# Mutating a minibinder against a Fusobacterium AbrB/MazE/SpoVT family protein

Target sequence: MEKRKLNIQFAKSGSGSRTTRITLPVSFIDKLGVTEDNREVNVILVNNKIIITKEEYKMTREDLYNEYKGWRNQMEEFLEDGTIDSMGGSVDCGEGAVREDFTAWAHLDEISFEEMFELEKRYNDEFDKETW

Starting binder sequence: MSLKEEVMSLIKKMYEGYKKGNEDAEKVLDKIEEYAPSPITVIFLVFHFAEDNLDLAIEMLEVLKELYEKKGKEKAAKIVEKFIKLFS

Predicted complex (target, then binder):
Amino acid sequence: MEKRKLNIQFAKSGSGSRTTRITLPVSFIDKLGVTEDNREVNVILVNNKIIITKEEYKMTREDLYNEYKGWRNQMEEFLEDGTIDSMGGSVDCGEGAVREDFTAWAHLDEISFEEMFELEKRYNDEFDKETW
Amino acid sequence: MSLKEEVMSLIKKMYEGYKKGNEDAEKVLDKIEEYAPSPITVIFLVFHFAEDNLDLAIEMLEVLKELYEKKGKEKAAKIVEKFIKLFS
Repeated sequence: MEKRKLNIQFAKSGSGSRTTRITLPVSFIDKLGVTEDNREVNVILVNNKIIITKEEYKMTREDLYNEYKGWRNQMEEFLEDGTIDSMGGSVDCGEGAVREDFTAWAHLDEISFEEMFELEKRYNDEFDKETW
Repeated sequence: MSLKEEVMSLIKKMYEGYKKGNEDAEKVLDKIEEYAPSPITVIFLVFHFAEDNLDLAIEMLEVLKELYEKKGKEKAAKIVEKFIKLFS
């Protein structure tokens, strides 16, 4: 295990947009197999961590369940809260996010139906949800 | 046959059977419920089947709501109704 404490650098571009930078240690980059001729990496934000990989990121079962749980918790709050409709539907309390996340989960190709059903069973058991 | 192929076939059979007035739609939903952990799962399966056809998804949810009402599953029917409103 190798560790470094590095600073994120903040700046404004010529257009006034905010930009960020970090200079990664050469030794870390060499170990990833990144070269000047093959410079592309995957940069992924997961569970408040930035992961930089050369290979396709494969989400752990715990990471996947945490993502599912986050989405499902928002949906359960929406399903229990009828005040959005009673308030005339003008409140932006994550209704659009619930709609978009549900659609994304419905079309997620990276996991099987068996895995999806296990995520749902795990959630229902952990939170004592009535299934039927 | 994979689980995906099997449950997608059941979703299709449930919907098409209901549209034709076939009494078997409730029995097909019973079979889907053997696989699906909850009513939310069945809604998920409907959206997966309909792909990007939102009008189809909503029509299928209307069928699902009516089937749950007929089966006396009021909580499931309310969940389906909320999803219909969410996407309408």

The target is an AbrB/MazE/SpoVT family DNA-binding domain-containing protein from Fusobacterium, or possibly one domain of it. The site is largely helical. Helix 1 of the 88-residue binder lies against target F113 and F117, helix 3 runs across F102, A106, F117 and E120, and helix 5 meets F78, L79 and R99. The binder loop at positions 36–38 sits beside the target's C-terminal W132.

All structures and binding outcomes here are predictions from modeling, not measurements. Each variant is made from, and compared with, the best design so far, called the template. Mutations always refer to the binder.

## 1. S38D and I40N

As a result of S38D and I40N, predicted affinity drops sharply. Loop residue S38 rests against target T131. Its replacement, D38, forms a salt bridge with target R72 and a hydrogen bond with N124, but also brings its negative charge close to E120. In helix 3, N40 packs against target R72, which I40 only grazes. Repulsion from E120 may outweigh the new bonds, though either mutation could be responsible.

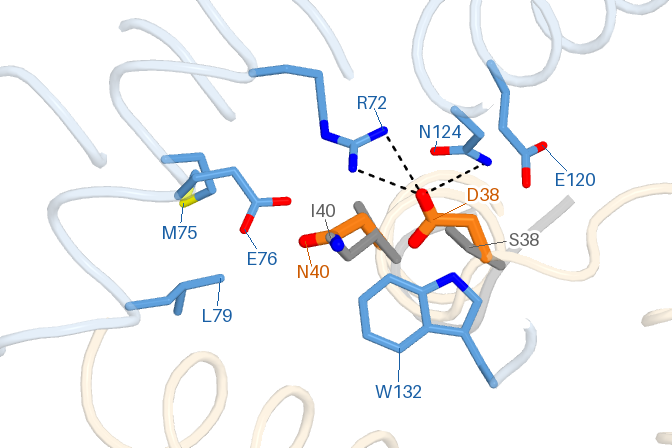
S38D and I40N near target R72, E120 and N124, with old side chains in gray, new ones in orange and target residues in blue. These views use one predicted model apiece and draw its polar contacts as dashes; some don't hold up in repeat predictions, and the text doesn't count them.

## 2. S38D and L45R

Under S38D and L45R, predicted binding is much worse, and no reliable complex emerges. In the template, helix 3 residue L45 lies against target F113 and F117. A charged arginine is probably a poor fit for that aromatic surface, but its effect cannot be separated from that of D38.

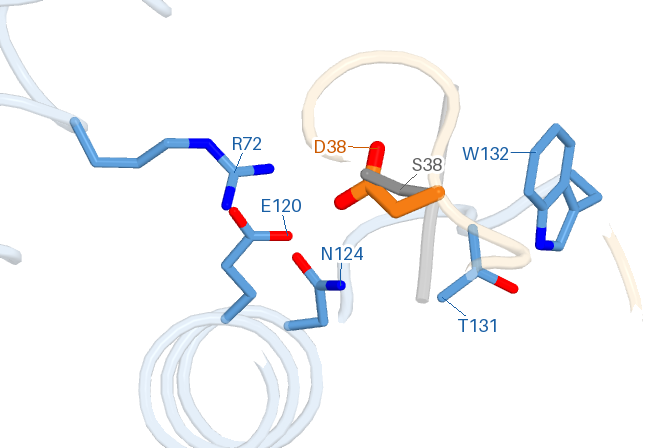
S38D, with the variant laid onto the template's pose, near target R72, E120 and T131.

## 3. E33D and L86K

Once E33D and L86K are made, the binder is expected to grip the target more loosely than the template does. D33 in helix 2 keeps the contact with target W132. In helix 5, L86 packs against target F78, E95 and R99 and makes a backbone hydrogen bond to R99, whereas K86 retains only F78. This lost packing is the likelier cause.

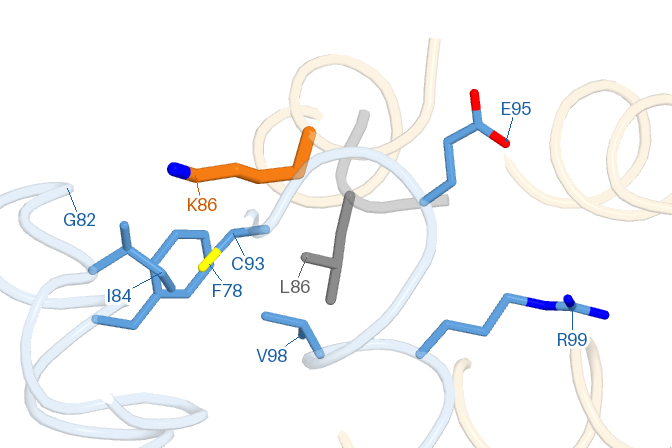
L86K among target F78, E95, V98 and R99.

## 4. P37K

Variant P37K behaves in the model as a binder equivalent to the template, and is not kept. The loop proline packs against target F117, E120 and K121, with a backbone hydrogen bond to W132. Lysine still touches E120 and makes backbone hydrogen bonds to E120 and N124. Binder S38 gains a backbone bond to target E120, while binder K75 loses its salt bridge with E130. The gains and losses appear to cancel.

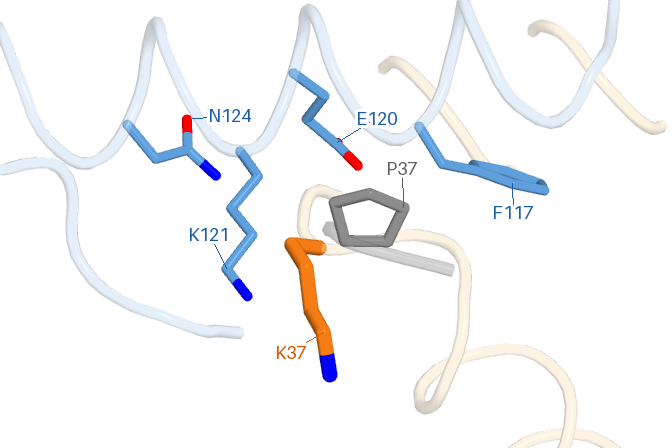
P37K beside target F117, E120, K121 and N124.

## 5. V42L and F47W

The variant with V42L and F47W is predicted to bind less avidly than the template. Both positions are in helix 3, where V42 touches target W132 and F47 touches F102. Neither larger replacement keeps a steady contact, and the binder shifts on the target. The added bulk may not fit, even though it is hydrophobic.

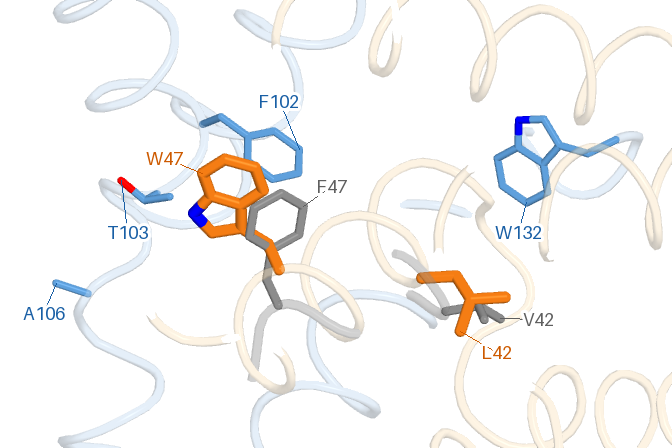
F47W and V42L with target F102, A106 and W132.

## 6. F44N and L86M

For binding to the target, F44N with L86M is predicted to be detrimental. Helix 3 residue F44 packs against target F102, W105 and A106, while the polar N44 only brushes F102 and A106. M86 keeps the contacts with target E95 and R99 and trades F78 for V98. The loss of nonpolar contact at 44 seems the more probable cause.

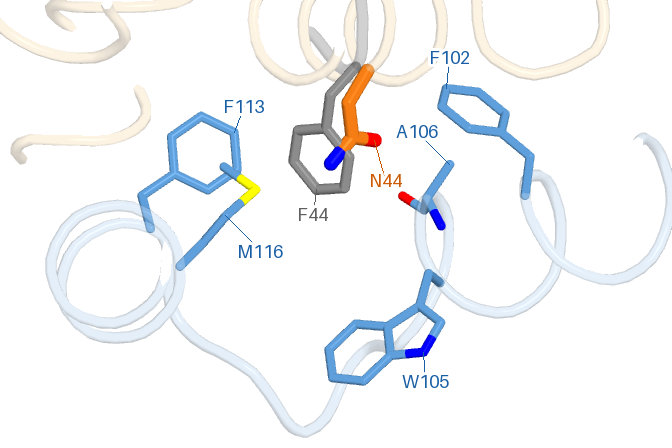
F44N facing target F102, W105 and A106.

## 7. I40T and F44D

As a result of I40T and F44D, computed affinity falls steeply, and the model cannot place the binder with confidence. Template I40 only skims target R72, E76 and L79, whereas F44 sits on a hydrophobic patch. Burying an aspartate there would be costly, although T40 may also contribute.

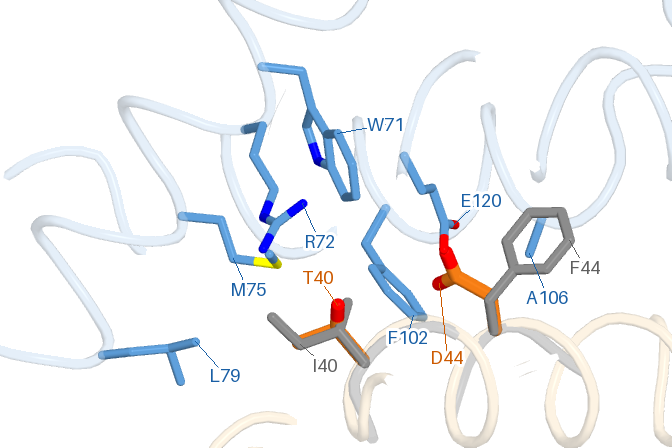
F44D and I40T, with the variant laid onto the template's pose, near target W71, R72, F102 and A106.

## 8. V28A and P37K

Under V28A and P37K, predicted binding is better, and this variant becomes the template. K37 again gives up the proline's packing and makes a backbone hydrogen bond to target E120, as does binder S38. Position 28 in helix 2 has no steady target contact as either valine or alanine. Since P37K alone is predicted to be neutral, V28A seems to matter, by itself or together with K37. The contacts do not explain how.

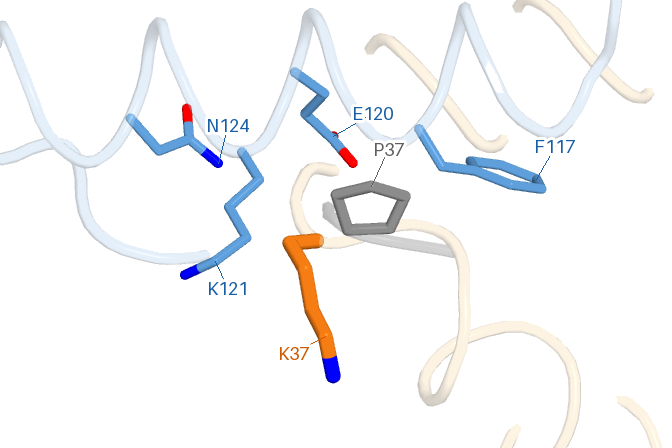
P37K next to target F117, E120, K121 and N124.

## 9. L86Y

Once L86Y is made, the binder is predicted to hold the target far more loosely than the template does. Tyrosine still packs against target F78 and V98 and adds a hydrogen bond to the backbone of G94, but it loses E95 and R99. Binder E51 also loses its backbone bond to target H107. Leucine apparently fits this spot better than a large ring with a polar tip.

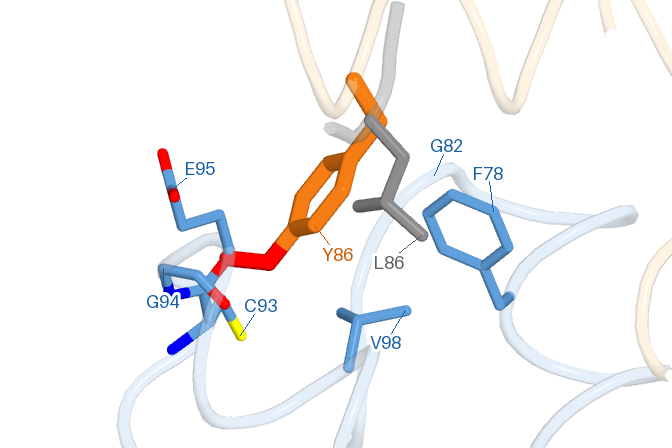
L86Y, with the template laid onto the new pose, among target F78, G94, E95 and V98.

## 10. I79L

Variant I79L behaves in the model as a severely compromised binder. This helix 5 position packs against the target's own L79 both before and after the mutation, so the contacts do not account for the drop. Moving the side-chain branch might disturb the fit or the binder's internal packing.

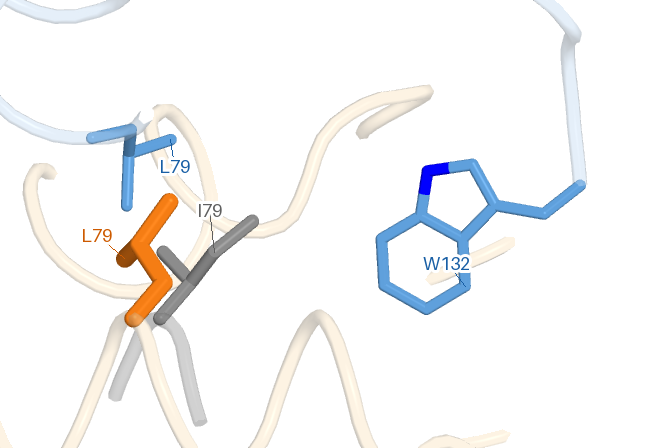
Binder mutation I79L with target L79 and W132.

## 11. K37R and K75L

The variant with K37R and K75L is expected to bind much less avidly than the template. R37 loses the backbone hydrogen bond that K37 makes to target E120. In helix 5, K75 has only marginal contact with target E130 and W132, and L75 has no steady partner. The binder shifts, and its F83 and L86 leave target L79 and V98, respectively. Which mutation drives the shift is unclear.

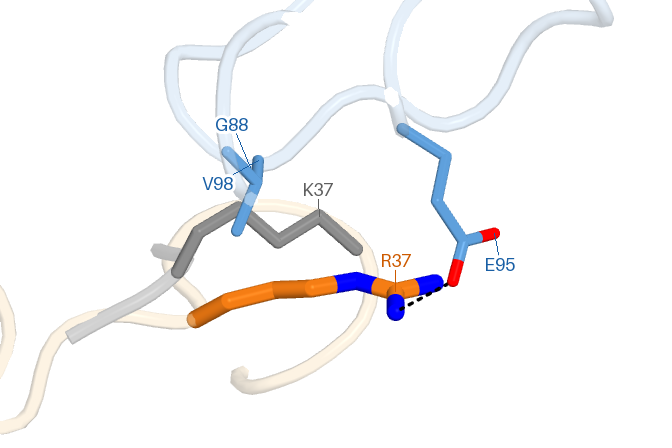
K37R, with the template laid onto the new pose, shown with target G88, E95 and V98.

## 12. A36W

For binding to the target, A36W is predicted to be highly detrimental, leaving no dependable binding pose. The small loop alanine lies just within reach of target F117 and E120. There is probably no room for a tryptophan, however well it might pair with an aromatic neighbor elsewhere.

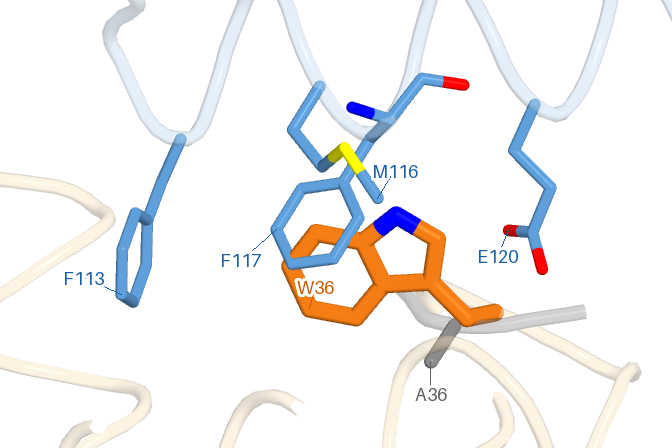
A36W, with the variant laid onto the template's pose, near target F113, F117 and E120.

## 13. F44V

As a result of F44V, predicted affinity increases, and the mutation joins V28A and P37K in the template. F44 at this stage packs against target W105, A106 and M116, while valine contacts W71, F102 and A106. Binder H48 gains packing with target A106, binder K37 a backbone hydrogen bond to N124, and binder K82 a bond to the backbone of D81. A smaller side chain may let the binder seat more closely, provided it stays nonpolar, unlike N44 or D44.

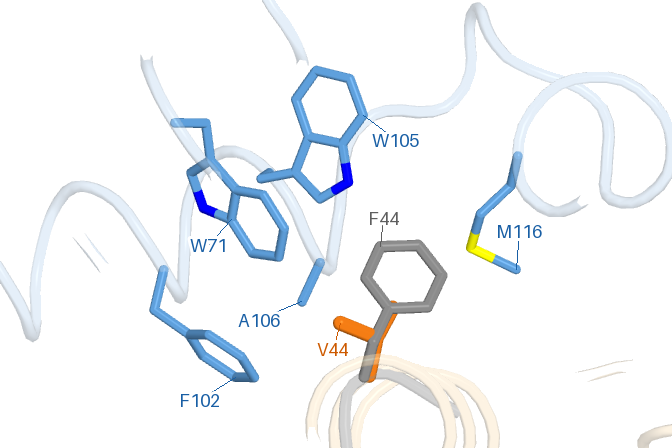
F44V among target W71, F102, W105, A106 and M116.

## 14. E33R

Under E33R, predicted binding is essentially unaffected, and the template keeps E33. Arginine preserves the packing against target W132 and adds a hydrogen bond to its backbone. Meanwhile, binder A36, K37 and S38 lose hydrogen bonds to target W132, N124 and E120, respectively, which may offset the gain. The position appears to tolerate either charge.

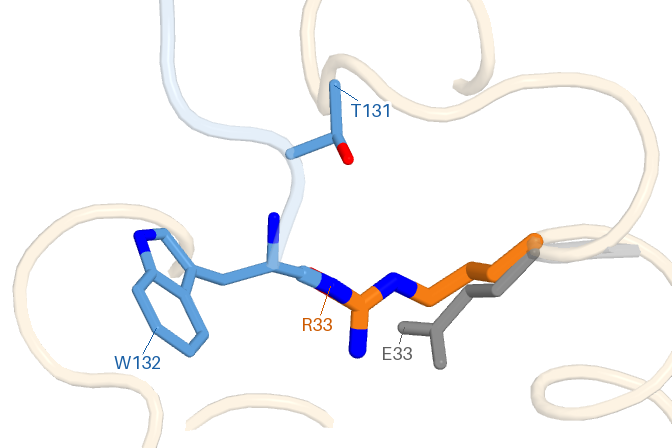
E33R beside target T131 and W132.

## 15. K37P and T41A

Once K37P and T41A are made, the modeled grip on the target is much looser than the template's. The restored proline packs against target F117, E120 and K121, but positions 37 and 38 both lose their backbone hydrogen bonds to E120. In helix 3, A41 keeps target F117 but lacks the threonine's packing and hydrogen bond with E120. Weaker anchoring to E120 is a plausible cause, and both mutations could contribute.

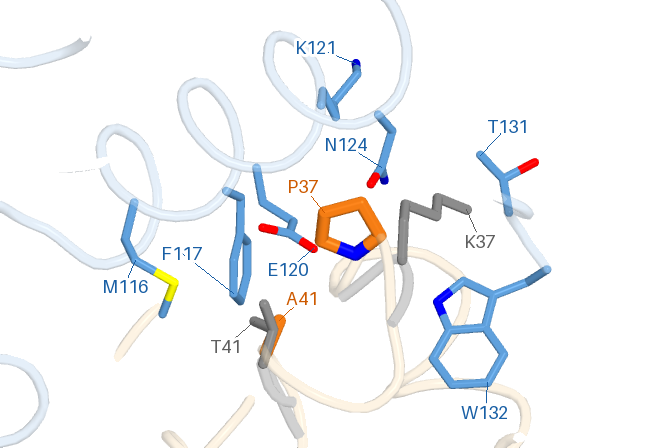
K37P and T41A near target F117, E120, K121 and N124.

## 16. K37M and K82N

The variant with K37M and K82N behaves in the model as a compromised binder and is set aside. M37 retains the backbone hydrogen bonds to target E120 and N124, and packs against E120 and K121 instead of T131. In helix 5, K82 packs against target F78 and L79 and bonds to the backbones of F78 and D81. The shorter N82 makes only glancing contact, so its lack of reach is the likelier explanation.

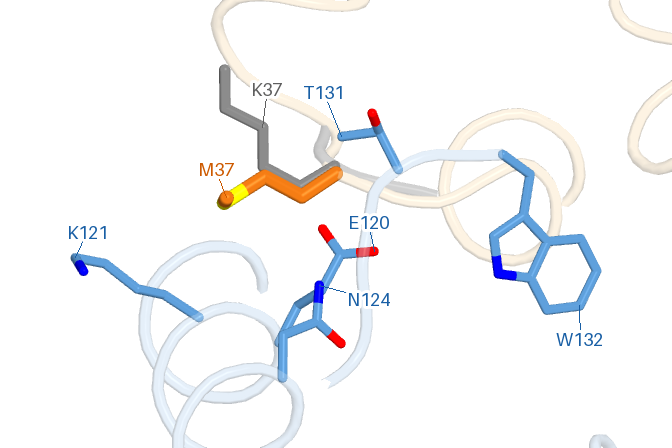
K37M with target E120, K121, N124 and T131.

## 17. S38R

The S38R variant is predicted to bind far less avidly than the template, and no convincing complex is found. S38 hydrogen-bonds to target E120 through both its backbone and its side chain. Arginine could in principle pair with that glutamate, but may be too long and too close to target R72. Together with the D38 variants, this suggests that a small, neutral residue suits the position.

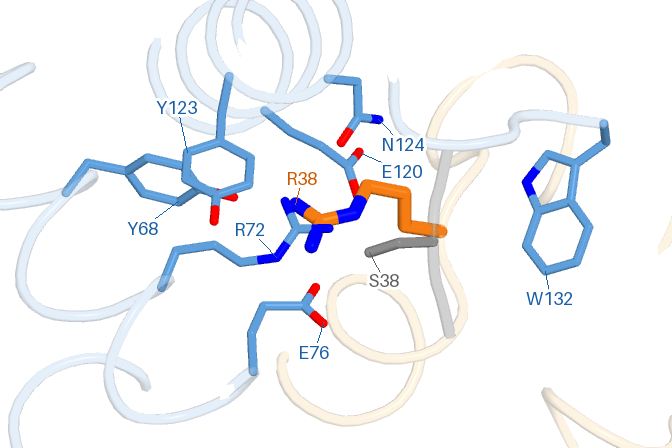
S38R, with the variant laid onto the template's pose, near target R72, E120 and W132.

## The resulting design

The best design is variant 13, which carries V28A, P37K and F44V. Its modeled interface is confident, and it is predicted to bind far better than the starting design.

Final binder sequence: MSLKEEVMSLIKKMYEGYKKGNEDAEKALDKIEEYAKSPITVIVLVFHFAEDNLDLAIEMLEVLKELYEKKGKEKAAKIVEKFIKLFS

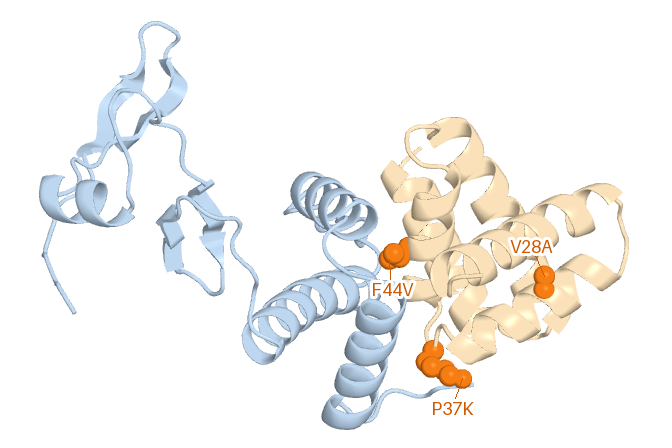
The whole final complex, with the target in pale blue, the binder in pale orange and the side chains that differ from the start as orange spheres.

## What this target wants from a binder

The predictions favor well-fitted nonpolar side chains across the site. Binder L3, V7 and L45 cover target F113 and F117, while binder I43, V44, F47, F83 and F87 surround target F102. Valine is preferred to phenylalanine at 44. Helix 5 does best with isoleucine at 79, leucine at 86 and, less certainly, a long lysine at 82 reaching the target backbone.

The polar anchor is target E120, held by the backbone of binder K37 and by the small hydroxyl-bearing residues S38 and T41. Away from the interface, A28 is favored in combination with K37.

The predictions argue against bulk at binder positions 36 and 86 and against charged replacements for S38. On the evidence of paired mutations, they also discourage polar or charged residues at 44 and 45 and enlarging 42 and 47 together. A new hydrogen bond or salt bridge is not enough to improve predicted binding when existing contacts are lost with it.